The target is a NUDIX domain-containing protein from Marinilabiliaceae.

Target sequence: MDGSFNIRVYGLCVREGYILLSDEVFQGIEMTKFPGGGLEYGEGTVACLHREFEEERIGKVRSLTHYYTTDFFQAALFFEKTQLLSIYYLVDVEPRADFPVCNRAQFSLGSGGQQLRWVRLQELRAEDLTFPIDRKVVELLQSDAALLS

Starting nanobody, numbered sequentially along the chain: QVQLQESGGGLVQAGGSLRLSCAASGNTSGILVMGWYRQAPGKERELVASIFRDGKTNYADSVKGRFTISRDNAKNTVYLQMNSLKPEDTAVYYCAAAEGPVDPDGGYYFDEDVYWGQGTQVTVSS

The two are predicted to dock like this:
């Protein structure tokens, strides 16, 4: 019996010591994530990230480098035999707009909304991200001396 | 916190029907998904059906076409209509609910982020 995969692709957009976060509201639930989304059948992970960044009006992906892929089993509870696989790229982005520098999460657009903001990478904490795997990625980022320079 | 109260289990002959109910009480405003799991003796707990706040539903392959999940959002109650019951449906049925956060493109929760009911026995005799 074969299960299903929900494959997610996210961008770690680091510029001049800042990293881009996405504050989103889904069905009244507030969350802070890295920008990205789900892989669709018929595309590779790089194409997925380009597509997501255009659809969400984040900006143009100029280059990217693989950073982390989850190496543990994570079930998607409440779905029939589905597991998550999350893939993170370091991204050199040309931003679509002047997103604010703000340490406080922004949920003013309400349900279905997305608000992008820059935070200083050295000040980013795991608890600033909602999902456990994003928190793991923050820990990796905080131990990466080249990025924190 | 959230409390879940199941009802509607019991003994039924093969081919029969049962309707399970699960009412959520307490601080329920954050519940995004509710559903049913079941566990037969010697087997792992498995998903039966789930329903999200937006009405999306998921069913185990083994129950598709026979079971229907529905939700009364005003009462924070989920129902499982079980038709054409088979002896292999015999199990303890657990109501489950989870609050956010959930990924808009798909949901996941760790087991410790799920509220569970006490379970109700369903027994299907031949």
């Amino acid at each position: 019996m074969d299960g299903s995969f929900n494959i997610r692709v996210y961008g770690l957009c680091v510029r001049e010591g800042y990293i881009l976060l996405s504050d989103e509201v889904f069905q009244g639930i507030e969350m802070t994530k890295f920008p990205g989304g789900g892989l669709e059948y018929g595309e590779g992970t790089v194409a997925c990230l380009h597509r997501e960044f255009e659809e969400e009006r984040i900006g143009k992906v100029r280059s990217l480098t693989h950073y982390y892929t989850t190496d543990f089993f994570q079930a998607a509870l409440f779905f029939e035999k589905t597991q998550l696989l999350s893939i993170y790229y370091l991204v050199d982005v040309e931003p679509r707009a002047d997103f604010p520098v703000c340490n406080r999460a922004q949920f003013s657009l309400g349900s279905g909304g997305q608000q992008l903001r820059w935070v200083r990478l050295q000040e980013l904490r795991a608890e600033d991200l909602t999902f456990p795997i994003d928190r793991k990625v923050v820990e990796l980022l905080q131990s990466d001396a080249a990025l924190l320079s | 916190q959230v409390q879940l109260q199941e009802s509607g289990g019991g003994l039924v002959q093969a081919g029969g029907s049962l309707r399970l109910s699960c009412a959520a009480s307490g601080n329920t405003s954050g519940i995004l998904v509710m559903g049913w799991y079941r566990q037969a003796p010697g087997k792992e707990r498995e998903l039966v059906a789930s329903i999200f706040r937006d009405g999306k539903t998921n069913y185990a392959d083994s129950v598709k076409g026979r079971f229907t999940i529905s939700r009364d959002n005003a009462k924070n109650t989920v129902y499982l209509q079980m038709n054409s019951l088979k002896p292999e449906d015999t199990a303890v049925y657990y109501c489950a609910a989870a609050e956010g956060p959930v990924d808009p493109d798909g949901g996941y929760y760790f087991d410790e982020d799920v509220y569970w009911g006490q379970g109700t026995q369903v027994t299907v005799s031949s």

All structures and binding outcomes here are computed predictions, so experiments might tell a different story.

The first candidate makes three swaps in the binder's CDR3 loop: glutamate 99 to alanine, glycine 106 to aspartate and phenylalanine 110 to aspartate. Glu99 has no steady partner, Gly106 grazes the target's Asn6, and Phe110 rests on its Gln74 and Pro132. Compared with the start, the predicted binding outcome is a gain, making this the reference, the design to beat. Asp106 lies against target Arg8 and Leu84, forming a salt bridge with the arginine. Asp110 keeps Pro132, and Ala99 stays unengaged. The new charge pair may help, but the three swaps share the credit.

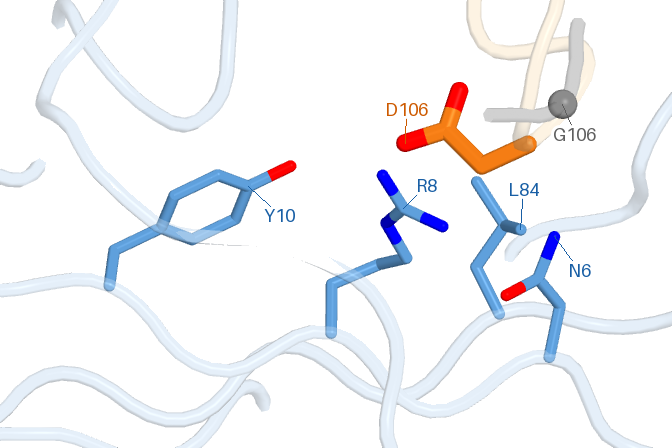
Glycine 106 to aspartate, with the old residue in gray, the new in orange, and target Asn6, Arg8, Tyr10 and Leu84 in blue. The close-ups each come from a single predicted structure, whose polar contacts are dashed; the text counts only contacts that most of the models share.

Next comes aspartate 105 to arginine. The binder's Asp105 pairs with target Arg8 and hydrogen-bonds through its backbone to Asn6. Predicted binding improves, and this candidate becomes the reference. Arg105 forms a salt bridge with target Glu24 and leans on Phe26, which apparently outweighs sitting near the positive Arg8 and Lys33.

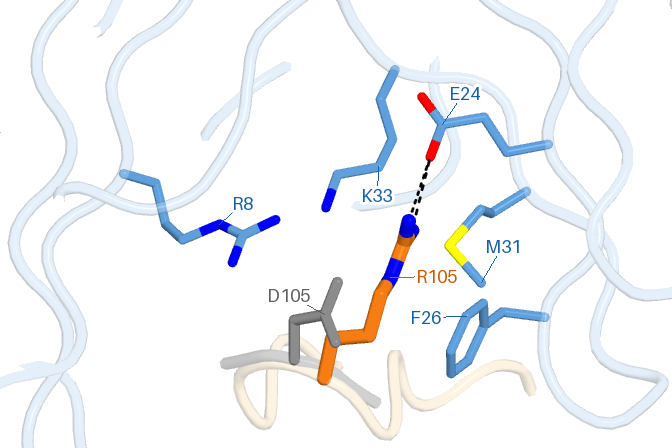
Aspartate 105 to arginine, beside target Arg8, Glu24, Phe26 and Lys33.

Glycine 107 to asparagine changes a CDR3 residue whose backbone hydrogen-bonds to that of target Leu77. This one is a drop, expected to bind worse than the reference. Asn107 touches target Phe79, but the backbone bond is gone. Glycine can adopt conformations that other residues find costly, and the bond may depend on one.

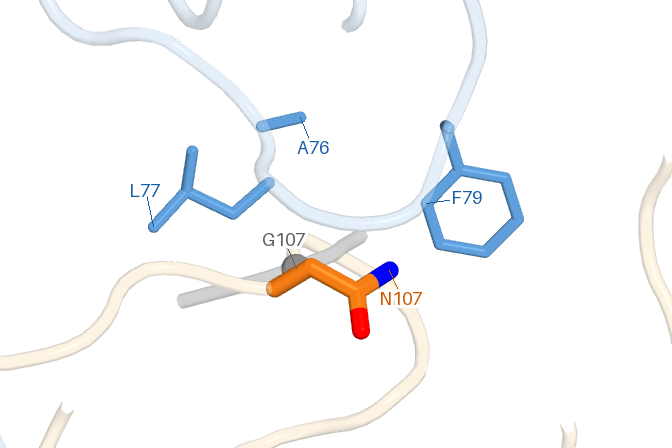
Glycine 107 to asparagine, with target Ala76, Leu77 and Phe79.

Aspartate 110 to phenylalanine restores a starting residue. In the reference, Asp110 sits against target Pro132 and has a salt bridge to Arg135. With the swap in place, the nanobody becomes a weaker binder in the model, so aspartate stays. The ring still meets Pro132 but cannot pair with Arg135, suggesting that charge is worth more here than hydrophobic surface.

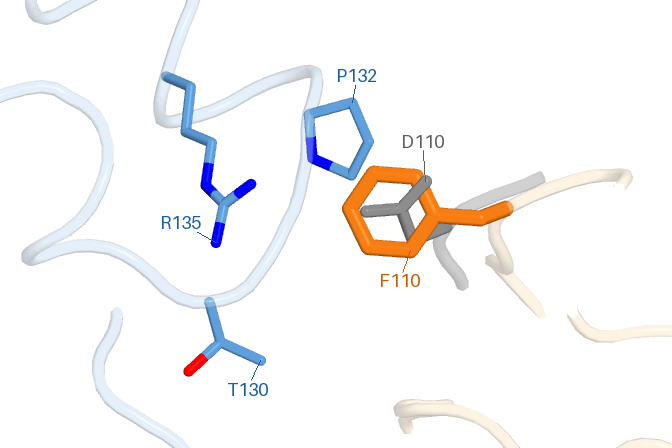
Aspartate 110 to phenylalanine, near target Thr130, Pro132 and Arg135.

Proline 104 to tryptophan replaces a CDR3 residue nestled against target Phe26, Gln27 and Ile29. Against the reference, the computed result is a large loss of binding. Trp104 keeps Phe26 and Gln27 but loses Ile29. Proline's compact, rigid ring probably fits this patch and shapes the loop in a way tryptophan cannot.

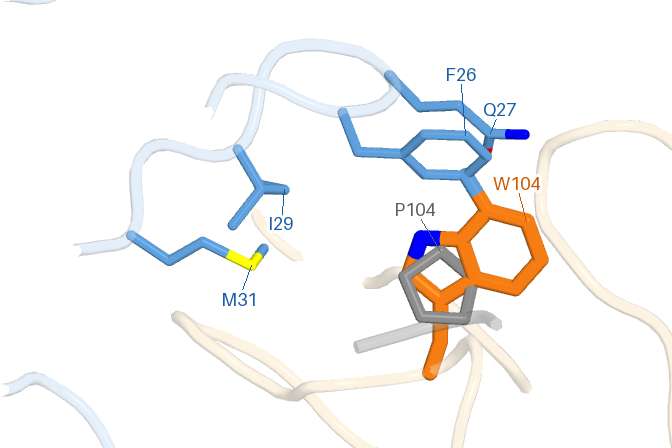
Proline 104 to tryptophan, with target Phe26, Gln27, Ile29 and Met31.

The next candidate combines serine 50 to glutamine in CDR2 with proline 101 to phenylalanine and aspartate 106 to threonine in CDR3. Ser50 touches target Phe78, and Pro101 touches target Thr130 and Phe131. Asp106 by now bridges to both Arg8 and Lys33, with a backbone hydrogen bond to Asn6. Modelled binding is severely impaired. Gln50 retains Phe78, Phe101 only skims its surroundings, and Thr106 keeps Asn6 and Arg8 without the salt bridges. Lost charge pairing and looser packing could both contribute.

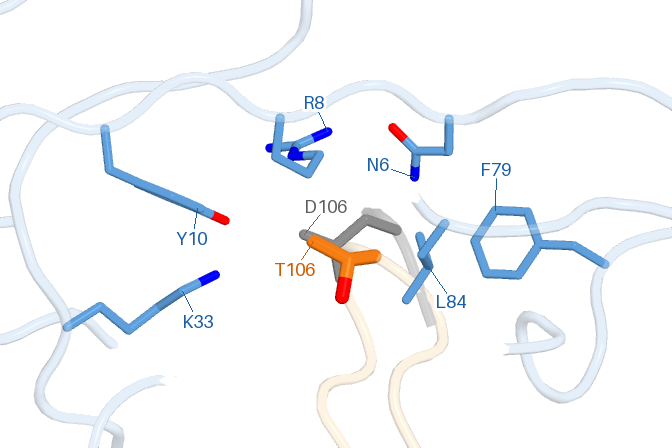
Aspartate 106 to threonine, among target Asn6, Arg8, Lys33 and Leu84.

Aspartate 106 to tryptophan changes that partner of target Arg8 and Lys33 on its own. It is a drop, with weaker predicted binding than the reference. Trp106 lies against Arg8, Lys33 and Phe131 but gives up the salt bridges and the bond to Asn6. Added bulk seems a poor substitute for a negative charge in this basic patch.

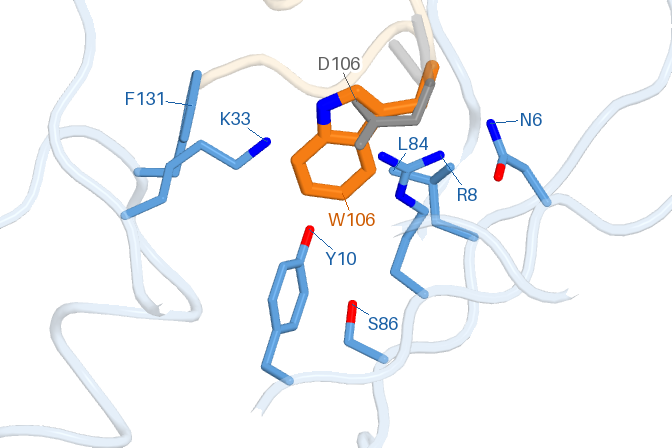
Aspartate 106 to tryptophan, with target Asn6, Arg8, Lys33 and Phe131.

Another candidate joins valine 33 to phenylalanine, in CDR1, with aspartate 106 to tryptophan and glycine 107 to leucine. Val33 contacts target Phe78, Asp106 holds the basic patch, and Gly107 bonds to target Leu77. Once these swaps are introduced, the nanobody is predicted to be a far weaker binder. It cannot be placed reliably on the target, so there are no contacts to explain the result.

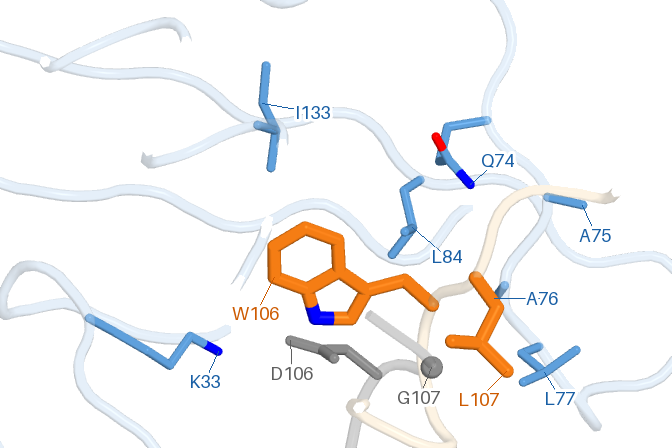
Aspartate 106 to tryptophan and glycine 107 to leucine, laid onto the reference's pose near target Lys33, Leu77 and Leu84.

Glycine 107 to lysine revisits the binder's backbone link to target Leu77. The predicted outcome relative to the reference is a large loss. Like asparagine, lysine reaches target Phe79 and loses the backbone bond. The same pattern from different side chains suggests that the loop needs glycine's small size or flexibility.

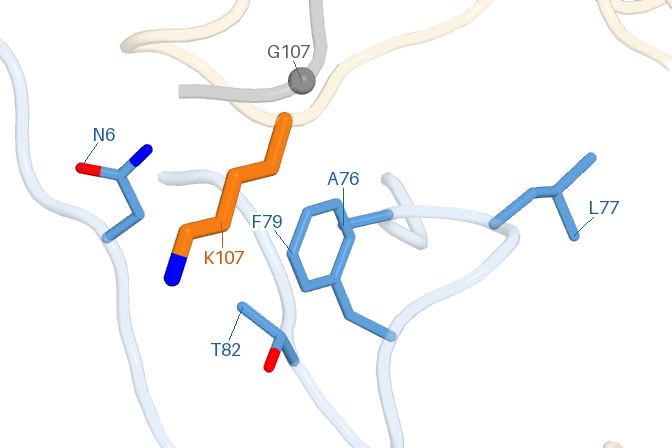
Glycine 107 to lysine, beside target Ala76, Leu77 and Phe79.

Phenylalanine 52 to leucine and lysine 56 to arginine, both in CDR2, arrive with arginine 105 to methionine. Phe52 brushes target Gln27, Lys56 rests against it, and Arg105 engages target Glu24 and Phe26. In predicted binding, this candidate is impaired. All three new side chains make only glancing contact, and the Glu24 salt bridge disappears, though this candidate alone cannot separate their effects.

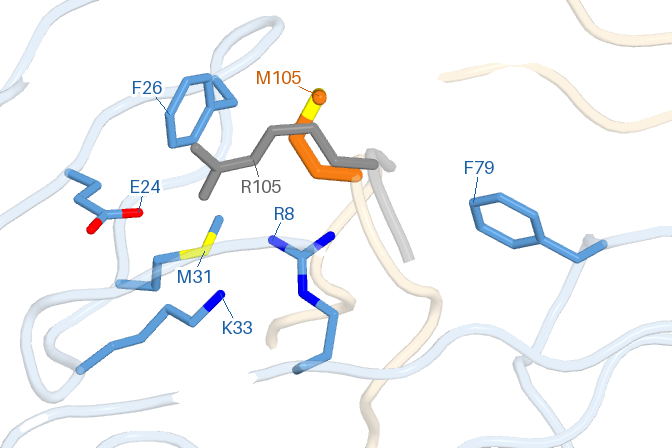
Arginine 105 to methionine, with target Arg8, Glu24, Phe26 and Phe79.

The next set is aspartate 54 to asparagine in CDR2, plus aspartate 106 to histidine and tyrosine 109 to phenylalanine. Asp54 just reaches target Gln27, Asp106 pairs with Arg8 and Lys33, and Tyr109 hydrogen-bonds to target Gln74 while resting on Leu77. This is a drop, computed to bind far worse. Asn54 gains a hydrogen bond to Gln27, but His106 touches Arg8 and Leu84 without salt bridges. Phe109 meets Leu77 and Phe78, lacking the hydroxyl for Gln74. The polar losses in CDR3 plausibly outweigh the gains.

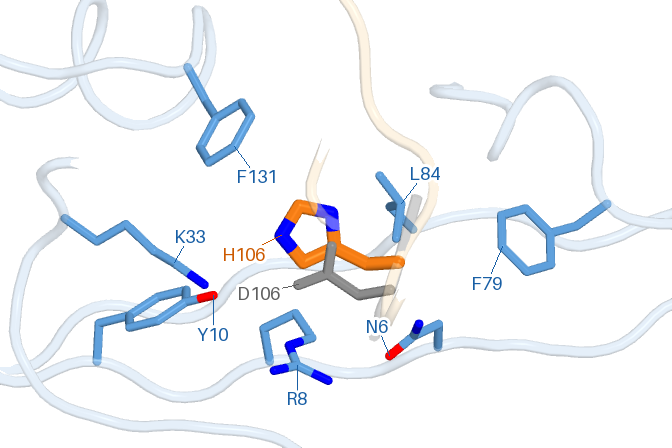
Aspartate 106 to histidine, near target Arg8, Lys33 and Leu84.

Leucine 32 to asparagine, serine 50 to leucine and aspartate 110 to leucine span all three CDRs. Leu32 touches target Ile29, Ser50 touches Phe78, and Asp110 engages Pro132 and Arg135. Together, the swaps make a weaker binder in the model. Each position keeps its packing partner, but the Arg135 salt bridge goes, and the binder's framework Tyr37 loses its hold on Phe78. Either loss could matter.

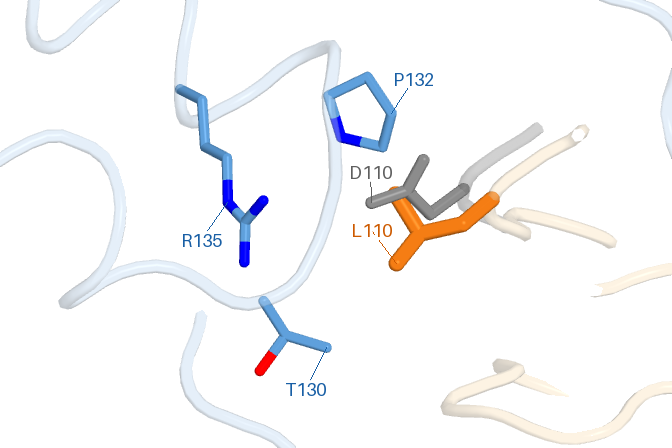
Aspartate 110 to leucine, with target Thr130, Pro132 and Arg135.

Arginine 105 to methionine now comes alone, replacing the partner of target Glu24 and Phe26. Set against the reference, the expected effect on binding is a loss. Met105 only grazes target Asn6, Arg8 and Phe79. Removing the repulsion from nearby positive charges apparently does not repay the lost salt bridge and packing.

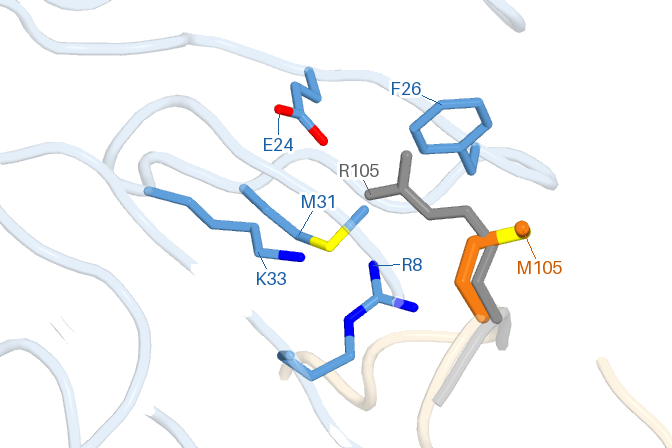
Arginine 105 to methionine, among target Arg8, Glu24, Phe26 and Lys33.

Valine 33 to alanine trims a CDR1 side chain that touches target Phe78. Predicted binding is improved, and this becomes the reference. Ala33 still meets Phe78, while the binder's Phe52 now contacts it too and Ser50 hydrogen-bonds to its backbone. A smaller residue may let Phe78 settle in more snugly. The Ser50 bond also appears in several losing candidates, so it is unlikely to be the whole explanation.

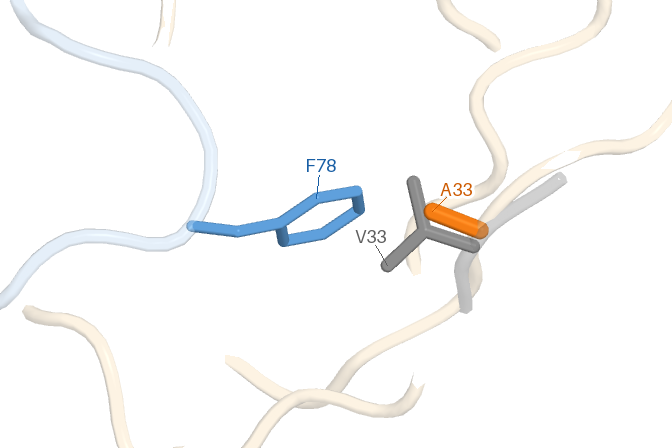
Valine 33 to alanine, beside target Phe78.

Proline 104 to aspartate, aspartate 106 to glycine and aspartate 110 to isoleucine redistribute CDR3's charges. Pro104 lies on target Phe26, Gln27 and Ile29, Asp106 pairs with Arg8 and Lys33, and Asp110 pairs with Arg135. The candidate is a drop, predicted to bind far worse than the new reference. Asp104 keeps only Phe26, Gly106 hardly reaches the target, and Ile110 rests on Thr130 and Pro132. Losing salt bridges along with proline's fit is the likely cost.

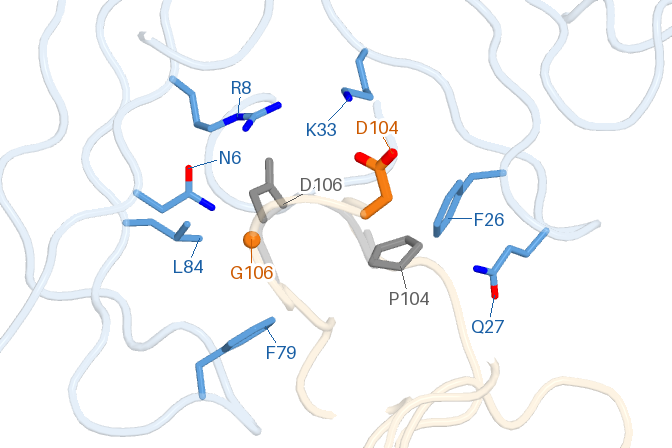
Aspartate 106 to glycine and proline 104 to aspartate, with target Arg8, Phe26, Gln27 and Lys33.

The best design overall carries valine 33 to alanine, glutamate 99 to alanine, aspartate 105 to arginine, glycine 106 to aspartate and phenylalanine 110 to aspartate. It is predicted to bind far better than the start, with a confidently modelled interface.

Final sequence: QVQLQESGGGLVQAGGSLRLSCAASGNTSGILAMGWYRQAPGKERELVASIFRDGKTNYADSVKGRFTISRDNAKNTVYLQMNSLKPEDTAVYYCAAAAGPVDPRDGYYDDEDVYWGQGTQVTVSS

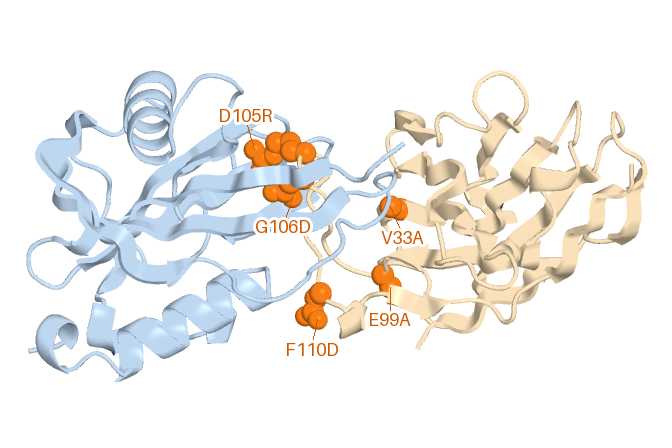
The final complex, with the target in pale blue, the binder in pale orange and the changed side chains as orange spheres.

Against this target, the predictions favor a CDR3 that matches charges locally: aspartate at 106 for the target's Arg8 and Lys33, aspartate at 110 for its Arg135, and arginine at 105 for its Glu24 and Phe26. They also favor proline at 104 against target Phe26 and Ile29, and glycine at 107 for the backbone bond to Leu77. The target's Phe78 is cradled by binder residues including Tyr37, Leu47, Ser50 and Phe52, and there a small alanine at 33 does better than valine. The swaps to avoid are those that trade a salt bridge for hydrophobic bulk, or put larger side chains at 104 or 107.